Student: What is the starting design, and how does it sit?

The target is an RNase III domain-containing protein from Calocera: MSFPSLPALAPARLSQVYGHPDNAGMAQEAFNYMRISVTRWLSRFPGLASNRGQFNAIHSTLASTRQLCVYAELYGMGAKVILPPGANPDGRKSDKVLSQAFKAYAWGIYYDCGGQPALDEWIARFLDYYRQANPYTDWVIAINNFVAASSSTA

The starting minibinder is: GIEEVFKNNSPKLKAIFNYIVAQLKKKSPEGWEISYPVIRANLKVKEGLTEEELDIVIEELKKLV

Predicted structure:
């Protein structure tokens, strides 16, 4: 399985989604759409889907600022962030700036690449890749344990 | 070997490396697909490693595969 590329956005849109802090509204709106995508992806795992406590805990982890920052870092978004004139360039490293950029990019995918279905498809491919490529992470282990337990029940 | 590679680095860096190696050794019969970019991104964000520290860990992990 290869690492899923970012859906392409036009240069003008890229300037908007990477423009910190003006991208905050995009990020806030798109976070709602991303939470739907994460819910749909997690619902694929029957053993997990029947455990609301663990479902909610993993969902919160997948959508957490720190985890979104990992996704942004994986895509190299820090180098693309456009900061205001005079801003400290180290701001590109902050969890808030990076997570906001990732969410704002999702906004661009939603409006320019086919709405919720396009966002769902990319998020699912990305999370499938991340789960397969990262078996030592606590939430991946938790999912895999529920899948294994579900397979062993008659 | 690994003590010599990490002799000039923090005990944290060596502990992180040993943890990842231990987890990789627990892999299922199907095996794991290792992604060095994913490992790198996790360590950078969650452990706050410098680019130099990340390079050291990643290059040593590649030698074990």

Tutor: All structures and binding outcomes here are computed estimates, and none has been measured. The binder lies against the target mainly through helix 3. Its V38 nestles among target L74, Y129, Y130 and N134, while its V45 meets the target helix bearing R66, C69, V70 and E73. Each round alters the best design so far, the template.

Student: Round 1 makes S35T, I39W and A41M. The serine hydrogen-bonds to target Y129, the isoleucine touches Y136, and the alanine meets E73 and L74. What happens?

Tutor: Predicted binding diminishes sharply, and no reliable pose emerges. The larger side chains may crowd the interface, though none can be blamed individually.

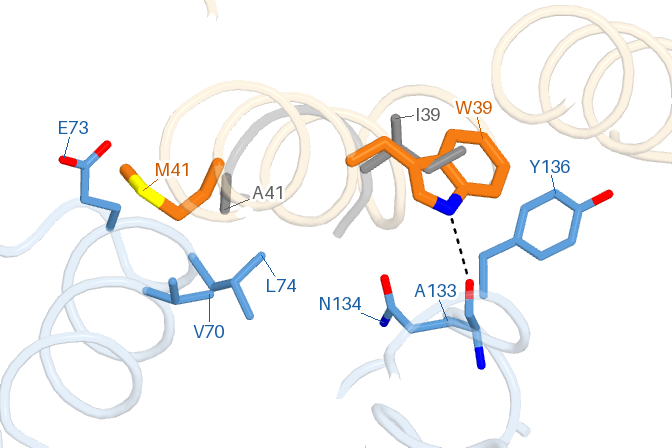
A41M and I39W near target E73, L74 and Y136, with old side chains gray, new ones orange and target residues blue. Each close-up shows one of several predicted models, with close polar atoms joined by dashes; the text counts only contacts that most of the models share.

Student: Round 2 tries V38L, N42A and K44R. V38 sits by target L74 and Y129, N42 hydrogen-bonds to target Y130, and K44 forms a salt bridge with target E73.

Tutor: This is predicted to diminish binding greatly, leaving the placement uncertain. Alanine cannot make asparagine's side-chain hydrogen bond, and the other changes may fit poorly despite their similar chemistry.

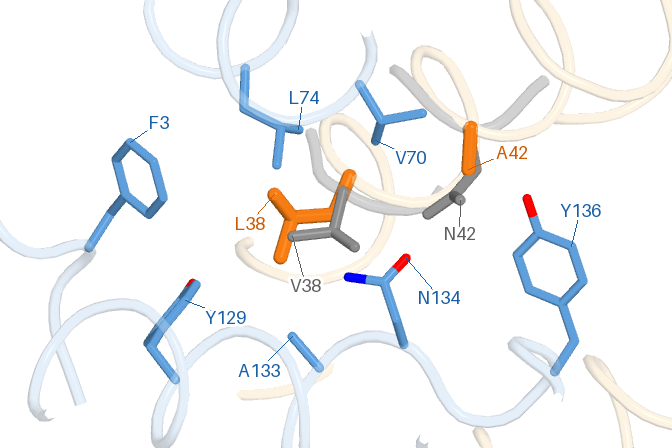
V38L and N42A beside target L74, Y129 and N134.

Student: What about I2V in round 3? That position in helix 1 has no lasting contact with the target.

Tutor: Expected binding is about the same, so the template stays. Valine makes no stable contact either, which probably explains the indifference.

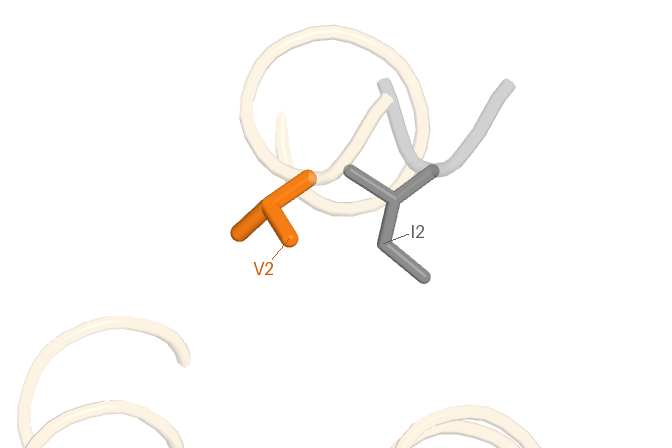
I2V, with no target residue near enough to show.

Student: Round 4 makes P37F in helix 3, where proline only grazes target L74.

Tutor: It is predicted to boost binding and becomes the template. Phenylalanine rests against target F3 and L74, plausibly covering a hydrophobic patch that proline leaves open. The pose also shifts: binder Y19 reaches target I141, binder I34 meets target Y129, and binder K27 hydrogen-bonds to the backbone of target Q132. Meanwhile, binder W32 leaves target P135, and binder S35 gives up its bond to target Y129.

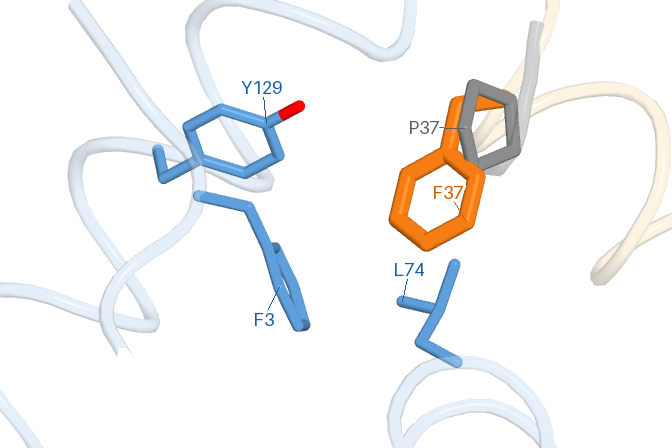
P37F with target F3, L74 and Y129.

Student: Round 5 combines I16F, S35V and K46D. I16 brushes target Y136, and S35 now bonds to the backbone of target A133. K46 lies along target R66 and V70 and hydrogen-bonds to Q67.

Tutor: Modelled binding is much diminished, with no dependable pose. Valine lacks serine's hydroxyl, and aspartate may be too short to replace lysine's contacts.

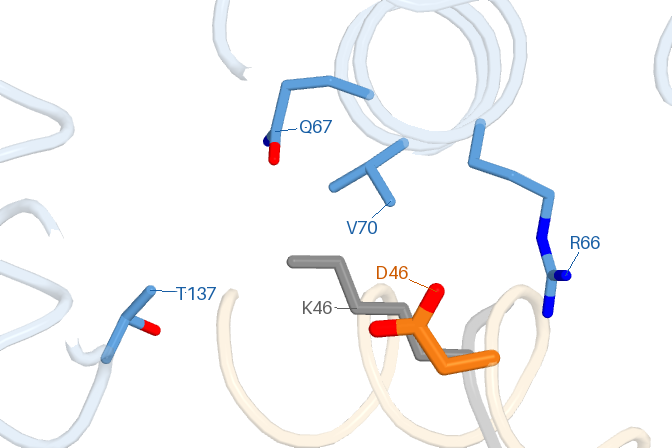
K46D near target R66, Q67 and V70.

Student: And Q23M, A41I and K44L in round 6? Q23 touches target P135, A41 faces target E73 and L74, and K44 pairs with that glutamate.

Tutor: Together they diminish predicted binding steeply, and the binder finds no clear position. Leucine cannot form the salt bridge, and isoleucine may overfill alanine's space.

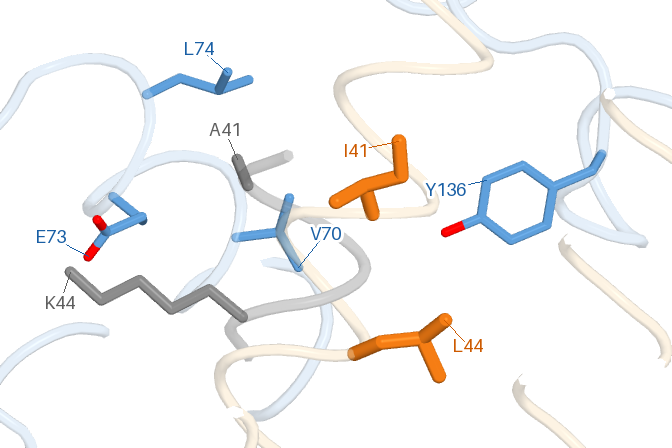
A41I and K44L overlaid on the template's pose, beside target E73 and L74.

Student: Round 7 brings Q23L, S35M and V45I. The old residues contact target P135, the A133 backbone and the helix around V70, respectively.

Tutor: Binding is expected to diminish greatly. Without a trustworthy pose, I can only suggest that losing the hydroxyl or enlarging the valine spoils a close fit.

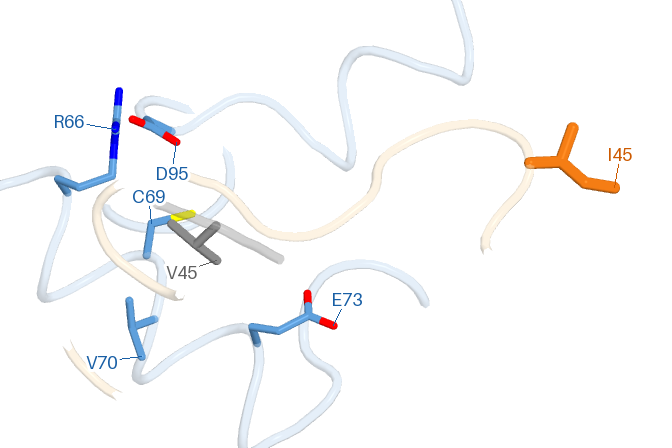
V45I overlaid on the template's pose, by target R66, C69, V70 and E73.

Student: Round 8 makes S35N, F37M and K44R, at the binder's contacts with the target's A133 backbone, F3 and L74 patch, and E73. How does it fare?

Tutor: Computed binding diminishes heavily, and the pose is unresolved. Each replacement could in principle make the same kind of interaction, so shape and reach may matter too.

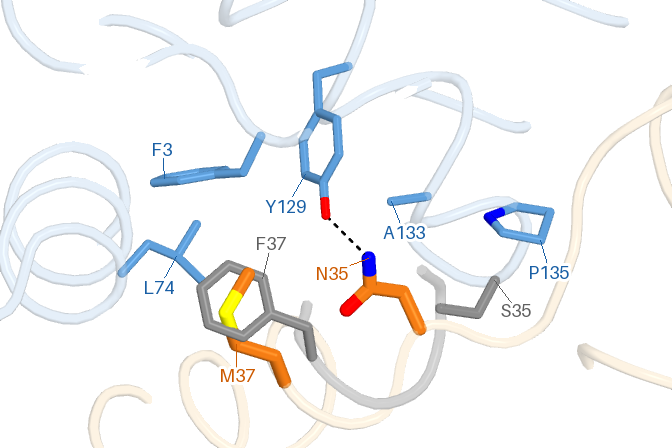
F37M and S35N with target F3, L74 and A133.

Student: Round 9 tries Q23E, I34A and I39L. Q23 touches target P135, I34 meets target Y129 and A133, and I39 leans on target Y136.

Tutor: A large boost in binding is predicted, and all three enter the template. E23 and L39 keep the same partners, while A34 retains target Y129. The contacts don't explain so large a gain. Alanine and leucine favor helices more than isoleucine does, which might steady helix 3, but no change is tested alone.

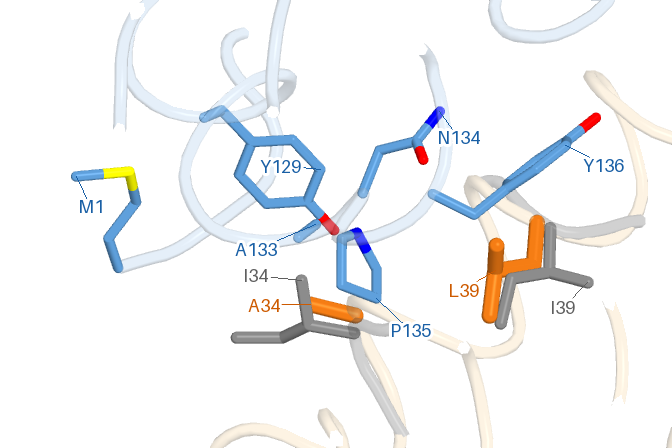
I34A and I39L near target Y129, A133 and Y136.

Student: Round 10 is F37I alone. The ring currently touches target F3, L74 and Y129.

Tutor: That is predicted to diminish binding, so F37 stays. Isoleucine only skims target L74, suggesting that this patch needs the ring's reach as well as its hydrophobicity.

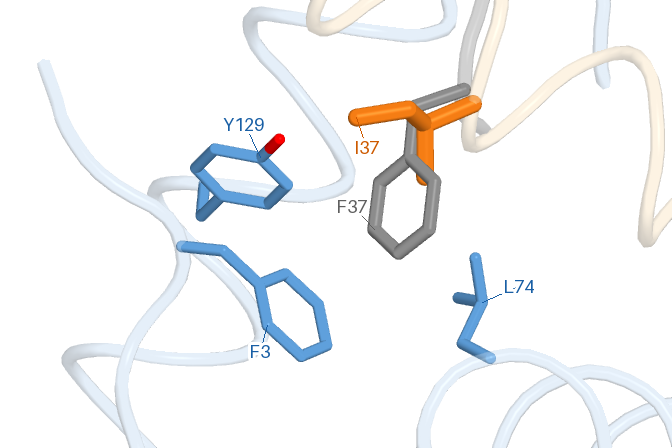
F37I beside target F3, L74 and Y129.

Student: Round 11 combines L13I, K27R and K46L. L13 has no regular target partner, K27 bonds from a loop to target Q132's backbone, and K46 contacts target R66, Q67 and V70.

Tutor: Predicted binding diminishes severely, with no convincing placement. Leucine's inability to hydrogen-bond to target Q67 through its side chain is one possible cause.

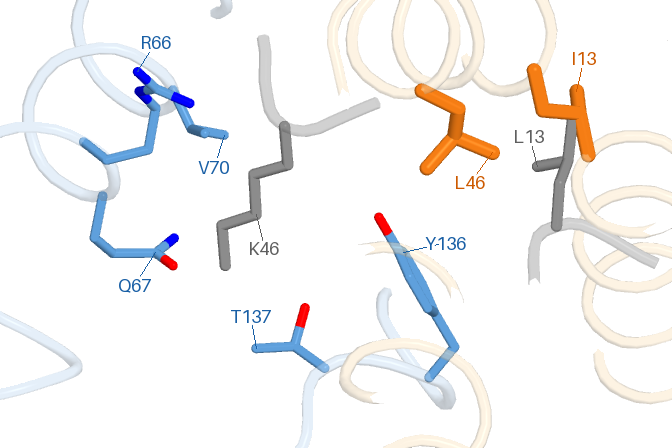
K46L and L13I overlaid on the template's pose, with target R66, Q67, V70 and Y136.

Student: Round 12 makes Y19L, I20V and K27F. In helix 2, Y19 touches target Y136 and I141, and I20 shares Y136. K27 has its bond to target Q132.

Tutor: The set is predicted to diminish binding greatly. L19 and V20 lose steady contact, and F27 meets target P135 but loses the hydrogen bond. Binder E23 moves from target P135 to Y136, binder V38 leaves target Y129, and binder N42 loses a bond to target T137. The smaller helix 2 residues probably cover Y136 less well.

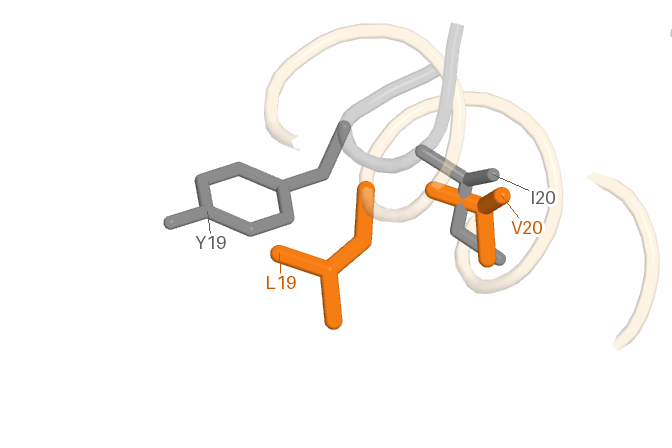
Y19L and I20V, with the template binder overlaid on the variant's pose.

Student: What of I16F, V38L and L39S in round 13? I16 and L39 touch target Y136, while V38 sits among target Y129, Y130, A133 and N134.

Tutor: They strongly diminish modelled binding, and no pose is credible. Serine may leave target Y136 poorly covered, while the larger residues may crowd their sites.

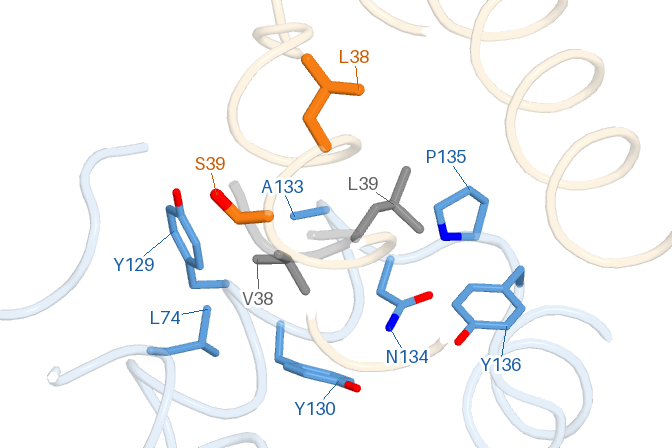
V38L and L39S overlaid on the template's pose, near target Y129, Y130 and Y136.

Student: Round 14 tries E23W, A34Y and V38N. E23 meets target P135, A34 meets target Y129, and V38 occupies that same pocket.

Tutor: Expected binding is greatly diminished. W23 keeps target P135, but Y34 only brushes target A133. N38 hydrogen-bonds to target Y129 and N134, binder N42 switches from target T137 to N134, and binder K27 loses target Q132. The new bonds may not repay the cost of burying a polar amide.

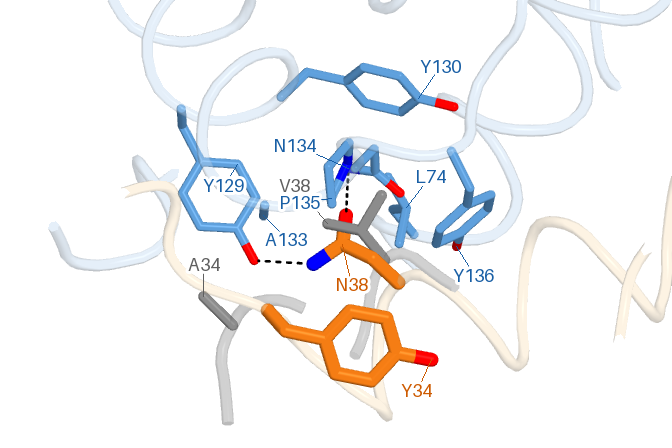
V38N and A34Y with target Y129, A133 and N134.

Student: Round 15 makes F37I, A41W and V45Y. F37 covers the target's F3 patch, A41 faces target E73 and L74, and V45 lies by target C69 and V70.

Tutor: Binding is predicted to diminish sharply, with the arrangement left uncertain. F37I is already unfavorable alone, and large aromatics probably fit badly against the target helix.

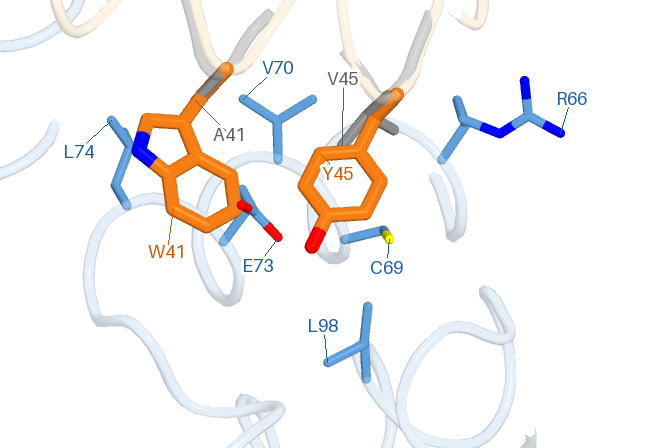
A41W and V45Y overlaid on the template's pose, against target C69, V70, E73 and L74.

Student: Round 16 brings V38F, A41H and K46E. The old residues contact the target's Y129 and Y130 pocket, E73 and L74, and R66, Q67 and V70, respectively.

Tutor: Computed binding diminishes greatly, and no pose is reliable. Crowding at binder positions 38 and 41 is plausible, as is the loss of lysine's contacts.

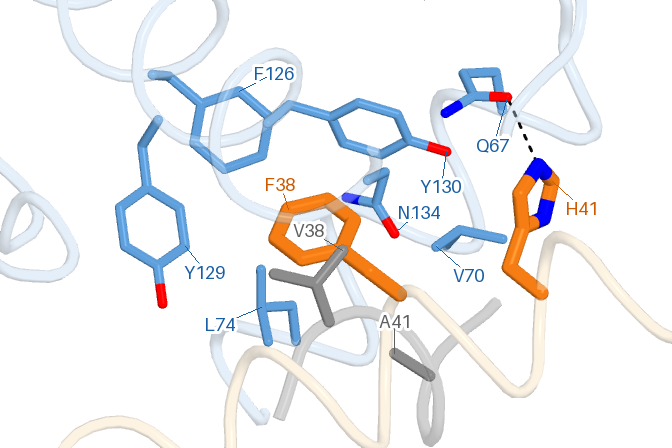
V38F and A41H near target V70, L74, Y129 and Y130.

Student: Round 17 combines A22E, K27R and L64S. A22 in helix 2 and L64 in helix 4 lack persistent target contacts, and K27 bonds to target Q132's backbone.

Tutor: These are predicted to boost binding, and all are kept. R27 preserves the bond and also rests on target P135, although binder N42 loses its bond to target T137. E22 and S64 have no steady partners. Arginine's added contact may help, but its effect isn't isolated. Its presence here suggests that round 11 suffers from the accompanying changes.

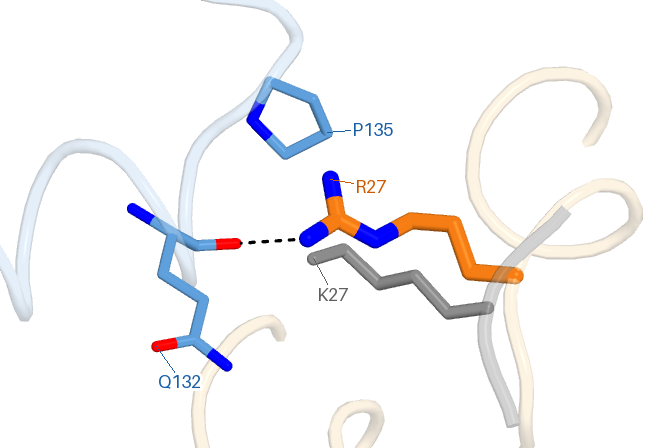
K27R with target Q132 and P135.

Student: Which design comes out best, and what does this target want?

Tutor: The round 17 design has far stronger predicted binding than the start. It carries A22E, Q23E, K27R, I34A, P37F, I39L and L64S: GIEEVFKNNSPKLKAIFNYIVEELKKRSPEGWEASYFVLRANLKVKEGLTEEELDIVIEELKKSV

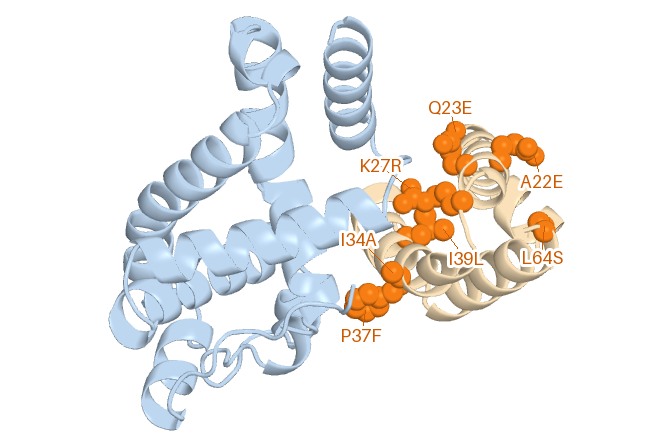
The final complex, with the target pale blue, the binder pale orange and side chains that differ from the start as orange spheres.

The predictions favor a closely fitting helix 3. The clearest evidence supports an aromatic ring at binder position 37, spanning target F3, L74 and Y129. Around it, they favor compact nonpolar A34, V38, A41 and V45, with L39 joining helix 2's Y19 and I20 around target Y136.

The favored polar links run from binder S35 and R27 to the target backbone at A133 and Q132, and from binder N42, K44 and K46 to target Y130, E73 and Q67, respectively.

The predictions disfavor extra bulk at binder positions 38, 41 and 45, polar residues at 38 and 39, smaller ones at 19 and 20, and removal of those polar links. Because these changes come in groups, each individual preference remains an inference.